Biochemist: This site on a DUF503 domain-containing protein mixes greasy side chains with charges of both signs, across helices and loops. How does an antibody Fv cover the former while satisfying the latter?

The target is: MDDMYVGAMKVRMIVRESHSLKDKRQVLSSIKDKLKNGFNVSVAEIDEQENRQMIVLGIGMVGNESQHVRHELEKIAQALRMHPIAEFVDQTTEVY

The starting Fv is: VH: DVQLKQSGPGLVQPSQSLSITCTVSGFSLTRNQVHWVRQSPGKGLEWLGVINPKGDKLYNAAFISRLTISKDNSKSQVFFKMNSLQANDTGIYYCGRIRLFGALDYWGQGTSVTVSS VL: DIQMTQTTSSLSASLGDRVTISCRASQDISKLLNWYQQKPDGTVKLLIYYTSRLYSGVPSRFSGSGSGTDYSLTISNLEQEDIATYFCQQAYSNSLTFGGGTKLEIK

The two are predicted to dock like this:
């Protein structure tokens, strides 16, 4: 019996007023820290590392109930949608 | 030019509702968050909530049971409604645009609200 | 919620003085800290964003500094028009919070 579920979520965000990679990376670092401190997740920038405005986050978690994993990932997505600095563009979420 | 214009001053009876319309120009509600802040005597500035481009809302927990923020993108209007006002809700209510790493760079002129006792 | 504390609620100074207004956050806010000026007529204007970046049209006698939990606004060469209340605000959280304000008066 396999009681393990893996959730993966990709989120795109844009920092429209960022004028440098340094500005973007400061906002990105703040987002990553908030997610790691508030949720039991792994977080990484998975694309657009050289884009001074676009952020592409990969977010992963494990759990023993599929709906719990989905619910936690949706809480994270909602927090990102309400972010005061980075604009939420889209998300893709899968639970395996 | 960026501008936020609020509906005029209000005198409100206790337990009544407050409604404010914030009409924006020079920017689009489909691309910008609008925040609401009030200032009451002795308390300084107090954040009330936000509506984002897609229409999602986040409210200050102290107000969540009686506050509704909504908008009409085509009219460039954001609507603020707060129910069950009491004397300590007297103050000036502002809408504002967020930019510049989370700063309110443009503010409405403020709506003075007095809750008579 | 992140609490923002301005321990000095009122400050008196003379024209030409250098004044510093302090703001403390209840946790590290990664320099996501903004300053506002509220004039006696109630008008609120942004002064400084992201700790130290001067907003367009703000006189260079205003400056900001800080990191972690401790931030300050400095006004050099104080002028009569600087009579106002000054607020800090954090943007680290989705729920914004403001300091209690520091009222600046001229002696």
């Amino acid at each position: 019996m396999d009681d393990m579920y893996v959730g993966a979520m990709k989120v795109r965000m844009i920092v429209r007023e960022s004028h440098s990679l340094k500005d973007k990376r400061q906002v990105l670092s703040s987002i990553k820290d908030k997610l790691k401190n508030g949720f039991n997740v792994s977080v990484a920038e998975i694309d657009e590392q050289e884009n001074r405005q676009m952020i592409v986050l990969g977010i992963g978690m494990v759990g023993n109930e599929s709906q719990h994993v989905r619910h936690e990932l949706e809480k994270i997505a909602q927090a990102l949608r309400m972010h005061p600095i980075a604009e939420f563009v889209d998300q893709t979420t899968e639970v395996y | 030019d960026v501008q936020l214009k609020q509906s005029g001053p209000g005198l409100v009876q206790p337990s009544q509702s407050l409604s404010i319309t914030c009409t924006v120009s020079g920017f689009s509600l489909t691309r910008n968050q609008v925040h609401w802040v009030r200032q009451s005597p002795g308390k300084g500035l107090e954040w009330l909530g936000v509506i984002n481009p897609k229409g999602d809302k986040l409210y200050n927990a102290a107000f969540i049971s009686r506050l509704t923020i909504s908008k009409d993108n085509s009219k460039s209007q954001v609507f603020f409604k707060m129910n069950s006002l009491q004397a300590n809700d007297t103050g000036i209510y502002y809408c504002g645009r967020i930019r510049l790493f989370g700063a309110l760079d443009y503010w409405g002129q403020g709506t003075s609200v007095t809750v008579s006792s | 919620d992140i609490q923002m504390t301005q321990t000095t609620s009122s400050l008196s100074a003379s024209l030409g003085d250098r004044v510093t207004i302090s703001c403390r956050a209840s946790q590290d806010i990664s320099k996501l800290l903004n300053w506002y000026q509220q004039k006696p007529d109630g008008t609120v204007k942004l002064l400084i964003y992201y700790t130290s970046r001067l907003y367009s049209g703000v006189p260079s006698r205003f400056s900001g500094s800080g990191s972690g939990t401790d931030y300050s606004l400095t006004i050099s060469n104080l002028e009569q028009e600087d009579i106002a209340t000054y607020f800090c605000q954090q943007a680290y959280s989705n729920s914004l919070t403001f300091g209690g304000g520091t009222k600046l008066e001229i002696k």

Structural biologist: All the structures and binding effects here come from computation, not measurement. Numbering runs sequentially along each chain. Binder residues are marked VH or VL, and the rest are the target's. Each candidate is built on, and compared with, the incumbent, the best design so far.

Biochemist: Does K to H at VH position 54, with L to V at VL position 32, weaken binding?

Structural biologist: Yes, it is predicted to. VL L32 rests against I85, whereas the shorter valine only grazes I85 and S30. VH position 54 is peripheral either way, and VH F101 loses its packing against D23. Lost packing may be the cost, but the two mutations aren't separated.

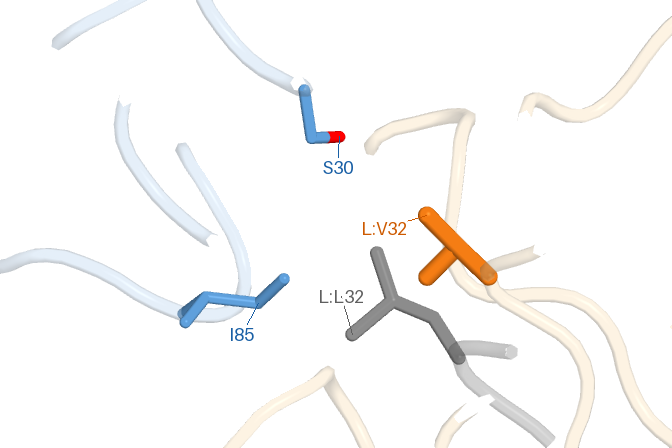
L to V at VL position 32 near target S30 and I85, with the old side chain gray, the new orange and target residues blue. Here and below, any dashes link polar atoms that lie close in one sampled model; the discussion ignores those that don't recur across predictions.

Biochemist: Does L to N at VL position 32 weaken the interaction?

Structural biologist: Yes, the predicted interaction is far weaker, and no reliable arrangement emerges. A polar amide is presumably a poor partner for the hydrocarbon of I85.

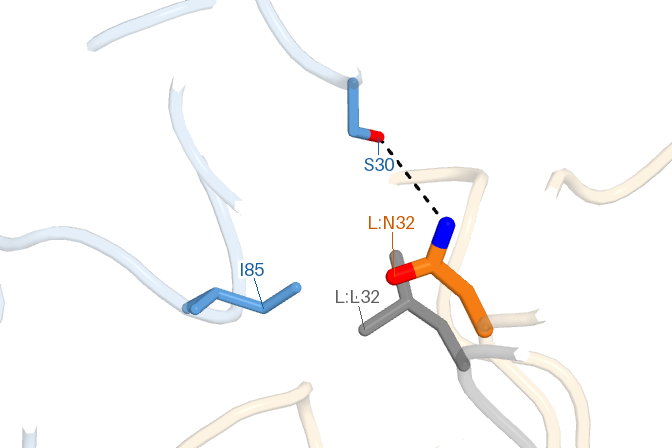
L to N at VL position 32, with target S30 and I85.

Biochemist: After L to R at VH position 100, how well does the Fv bind?

Structural biologist: Less well, by prediction. A backbone hydrogen bond to E17 gives way to a salt bridge with it. Charge pairing may not repay the lost bond and the cost of shedding water.

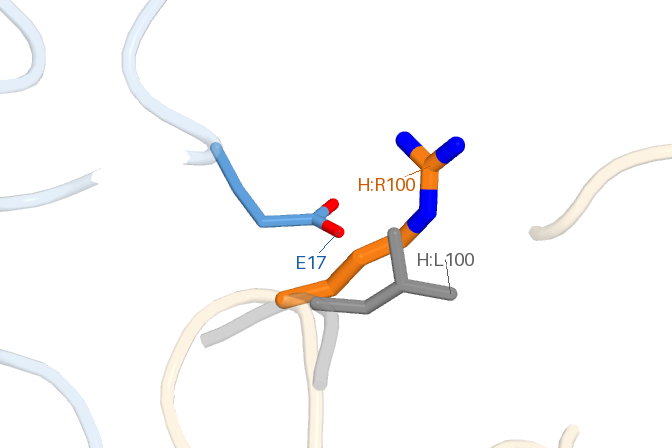
L to R at VH position 100, with target E17.

Biochemist: Does D to N at VH position 56, with L to D at VH position 100, weaken binding?

Structural biologist: Yes, predicted binding drops sharply, leaving no trustworthy complex. VH D56 only skims the target in the incumbent. I suspect repulsion between the new aspartate and E17, though either mutation could contribute.

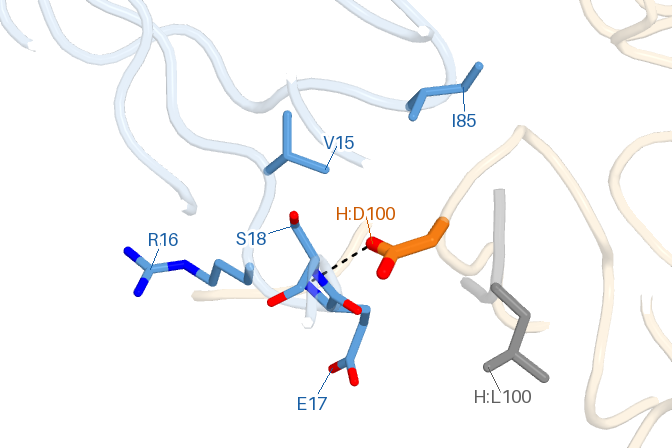
L to D at VH position 100, with target V15, R16, E17, S18 and I85.

Biochemist: Does R to K at VH position 31, with Y to R at VL position 92, weaken the interaction?

Structural biologist: Yes, the modelled interaction weakens. The lysine lies against the similarly charged R16, just as arginine does. VL R92, however, loses tyrosine's packing and backbone hydrogen bond with K34, and may repel it. New packing of VH L100 against E17 apparently doesn't compensate.

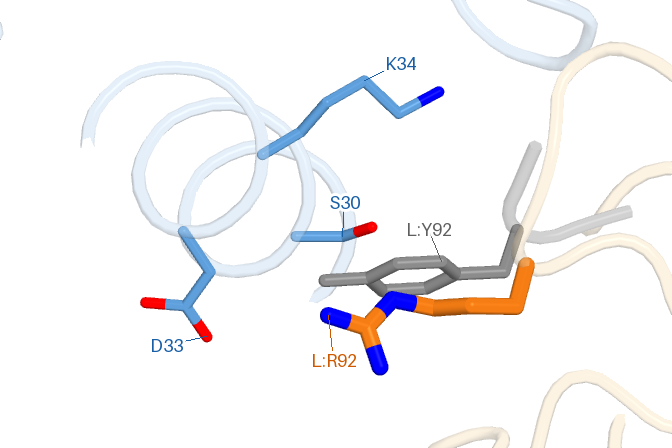
Y to R at VL position 92, with target S30, D33 and K34.

Biochemist: After I to S at VH position 98 and F to Y at VH position 101, how well does it bind?

Structural biologist: Probably far less well, with no dependable complex predicted. In the incumbent's CDR-H3, VH I98 meets P84, and VH F101 meets D23 and V27. Both mutations add hydroxyls, which may be costly to bury.

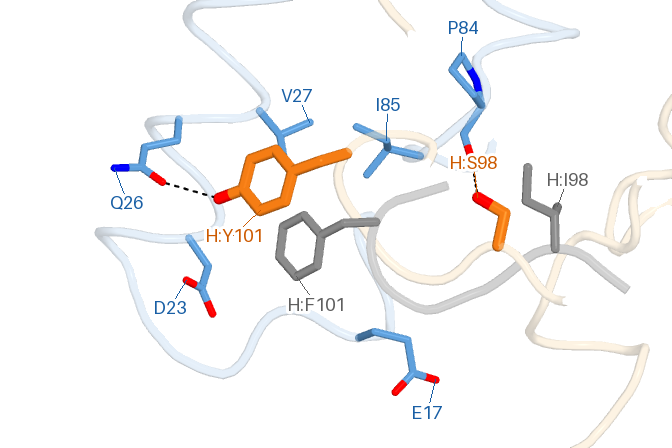
I to S at VH position 98 and F to Y at VH position 101, with target D23, V27, P84 and neighbours.

Biochemist: Does Q to I at VH position 33 weaken binding?

Structural biologist: Yes, severely in the prediction, and the Fv's placement becomes uncertain. The glutamine hydrogen-bonds to the backbone of H83. Isoleucine's side chain cannot, which likely removes an anchor.

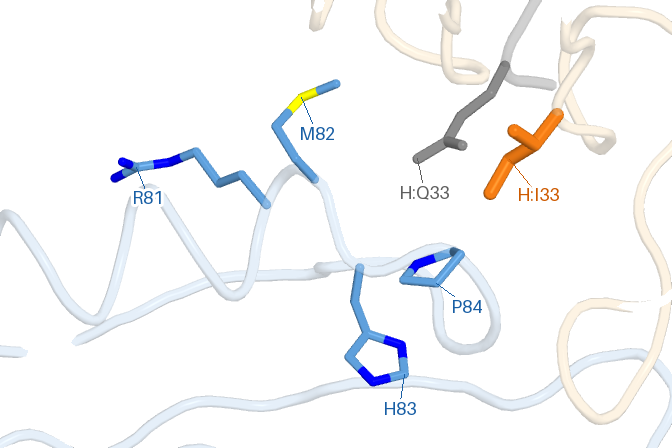
Q to I at VH position 33, with target R81 through P84.

Biochemist: Does L to I at VH position 58, with L to M at VL position 96, weaken the interaction?

Structural biologist: Yes, it is computed to be weaker. VH position 58 keeps its M82 contact, while VL position 96 loses a glancing one with P84. Elsewhere VL gains contacts with D23 and Q26, but VH R99 loses its E17 salt bridge and VL N94 its K34 hydrogen bond, suggesting a shifted fit.

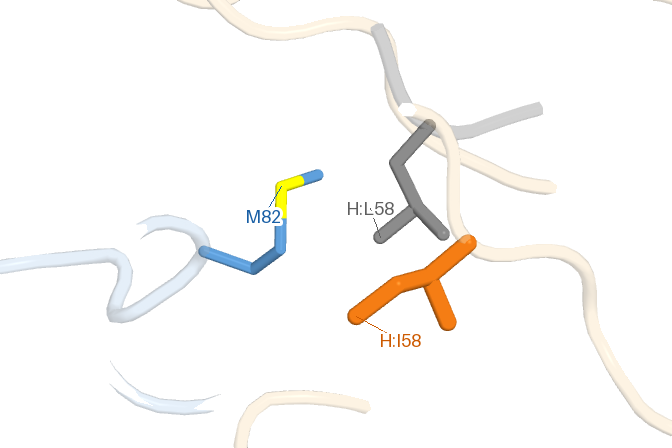
L to I at VH position 58, with target M82.

Biochemist: After N to H at VH position 32 and L to F at VL position 32, how well does it bind?

Structural biologist: Far better, the predictions say, so both mutations enter the incumbent. VH position 32 makes no lasting contact either way. VL F32 extends leucine's I85 contact to Q26, V27 and S30, so its broad ring is the likelier cause, though it isn't isolated. VH F101 also reaches I85, and the VL S30 backbone bonds to Q26, while some contact with E17 and K34 is lost.

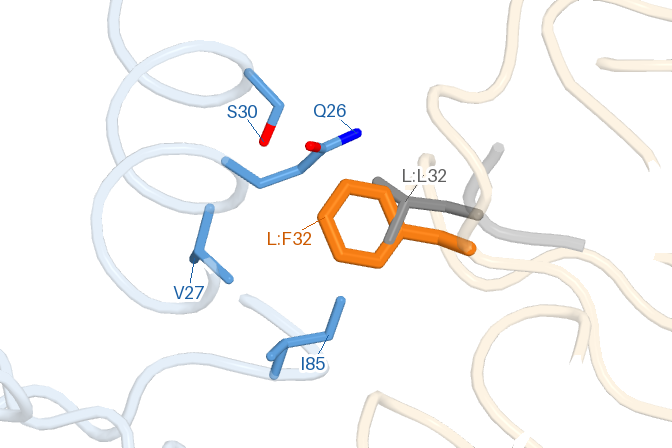
L to F at VL position 32, with target Q26, V27, S30 and I85.

Biochemist: Does K to S at VL position 31, with N to H at VL position 94, weaken binding?

Structural biologist: Yes, a large loss is predicted. The serine just brushes Q26. Histidine keeps asparagine's bond to the A79 backbone and its M82 packing, and adds contacts with H83 and P84. These contacts don't explain the loss.

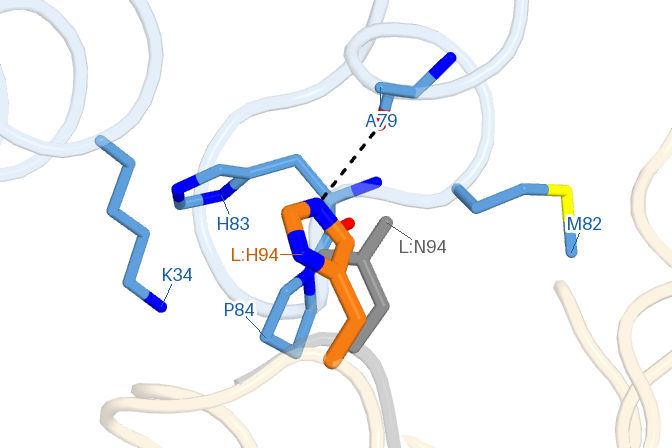
N to H at VL position 94, with target K34, A79, M82, H83 and P84.

Biochemist: Does N to Y at VL position 94, alone, weaken the interaction?

Structural biologist: Yes, greatly, as modelled. Tyrosine keeps the A79 bond but trades M82 for packing against A79, H83 and P84, and VH F101 loses its hold on I85. Taken with histidine, this suggests that rings fit poorly here.

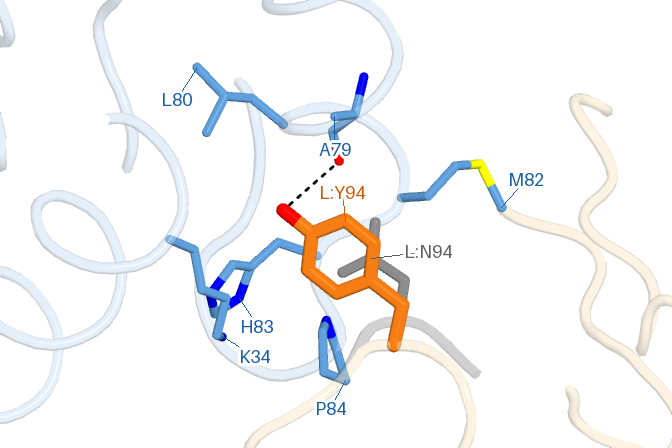
N to Y at VL position 94, with target A79, M82, H83, P84 and neighbours.

Biochemist: After R to T at VH position 99 and A to G at VL position 91, how well does it bind?

Structural biologist: Probably much less well, and no convincing complex is predicted. Threonine cannot replace arginine's salt bridge to E17, and glycine may loosen the loop beside P84 and I85. Either could matter.

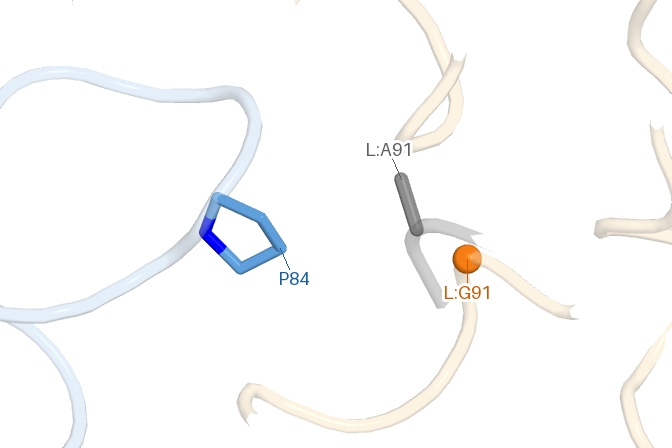
A to G at VL position 91, with target P84.

Biochemist: Does I to L at VH position 98 weaken binding?

Structural biologist: No, it strengthens predicted binding and joins the incumbent. Both isomers sit against P84, so the contacts don't show why. Leucine's branching may simply fit the proline ring better.

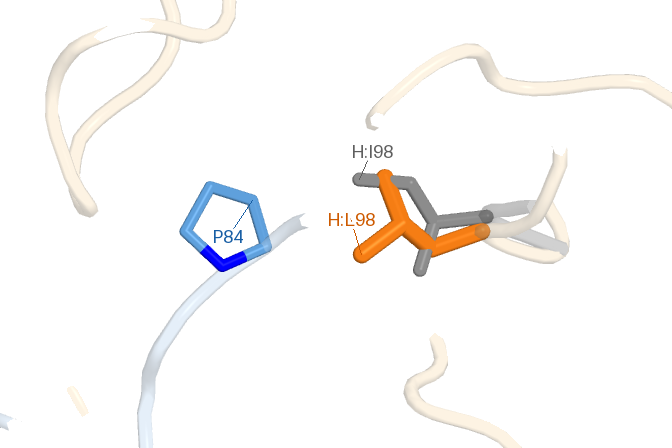
I to L at VH position 98, with target P84.

Biochemist: Does D to Q at VH position 56, with F to Q at VH position 101, weaken the interaction?

Structural biologist: Yes, the computed interaction is much weaker. In this incumbent, VH D56 hydrogen-bonds to Q78, and VH F101 nestles among E17, D23, V27 and I85. Both glutamines make only glancing contact, and the VL S30 bond to Q26 disappears. Losing the ring plausibly hurts, but its share is unknown.

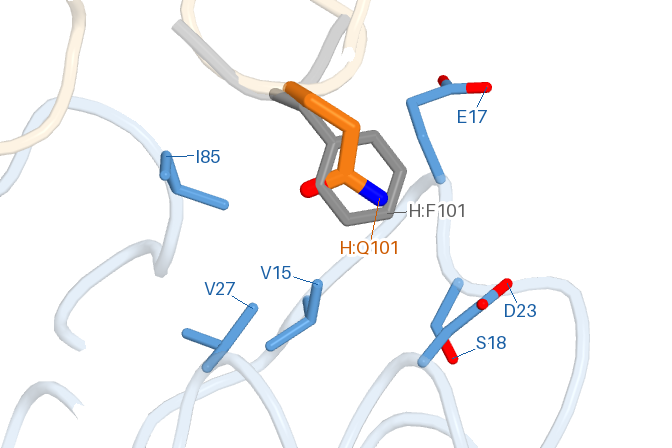
F to Q at VH position 101, with target E17, D23, V27, I85 and neighbours.

Biochemist: After L to W at VH position 98, how well does it bind?

Structural biologist: It is expected to bind far less well, with no reliable placement. Tryptophan is probably too bulky for the space leucine fills beside P84.

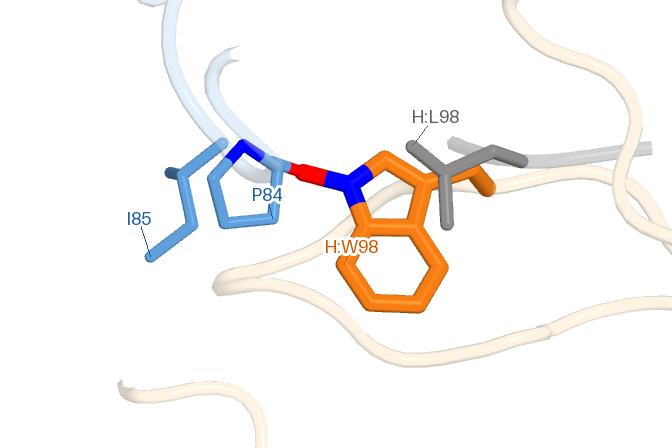
L to W at VH position 98, with target P84 and I85.

Biochemist: Does S to F at VL position 30, with S to D at VL position 93, weaken binding?

Structural biologist: No, predicted binding strengthens, and both mutations are kept. VL F30 retains the backbone bond to Q26 and lays its ring against target S29, S30 and D33. VL position 93 goes from grazing P84 to a salt bridge with K34, and VL Y92 gains a hydrogen bond to D33. Packing, charge pairing or both may be responsible.

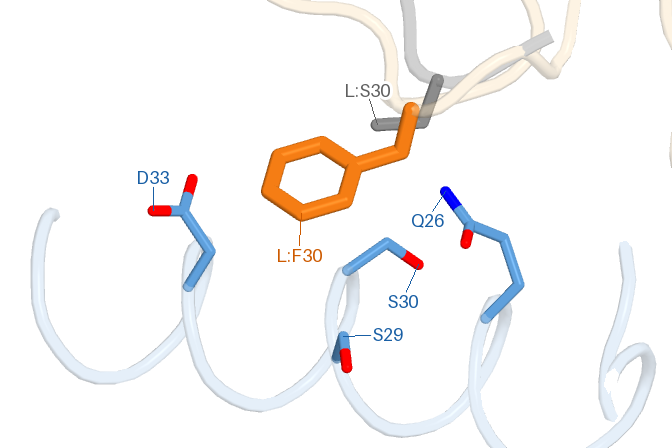
S to F at VL position 30, with target Q26, S29, S30 and D33.

Biochemist: Which design is best overall?

Structural biologist: This last incumbent, which carries VH H32 and L98 with VL F30, F32 and D93. It is predicted to bind far better than the start, through a confidently modelled interface.

Its sequence is: VH: DVQLKQSGPGLVQPSQSLSITCTVSGFSLTRHQVHWVRQSPGKGLEWLGVINPKGDKLYNAAFISRLTISKDNSKSQVFFKMNSLQANDTGIYYCGRLRLFGALDYWGQGTSVTVSS VL: DIQMTQTTSSLSASLGDRVTISCRASQDIFKFLNWYQQKPDGTVKLLIYYTSRLYSGVPSRFSGSGSGTDYSLTISNLEQEDIATYFCQQAYDNSLTFGGGTKLEIK

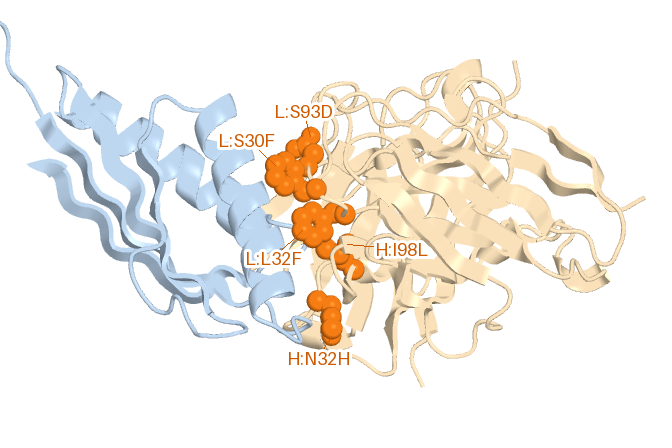
The final complex, with the target pale blue, the binder pale orange and side chains that differ from the start as orange spheres.

Biochemist: So what does this target want from a binder?

Structural biologist: The predictions favor a nonpolar core, with phenylalanines at VL 32 and VH 101 over V27 and I85, leucine at VH 98 against P84, and VH L58 against M82. They favor amides at VH 33 and VL 94, bonding to the backbone at H83 and A79. Around these, the best model pairs VH R99 with E17, VL R53 with D23 and VL D93 with K34, while VL F30 and VL Y92 cover the helix around D33.

They disfavor small or polar residues at VL 32, rings at VL 94, tryptophan at VH 98, isoleucine at VH 33 and charge at VH 100, although some of that evidence comes from paired mutations. Here an added contact seems to help only when the side chain making it also fits.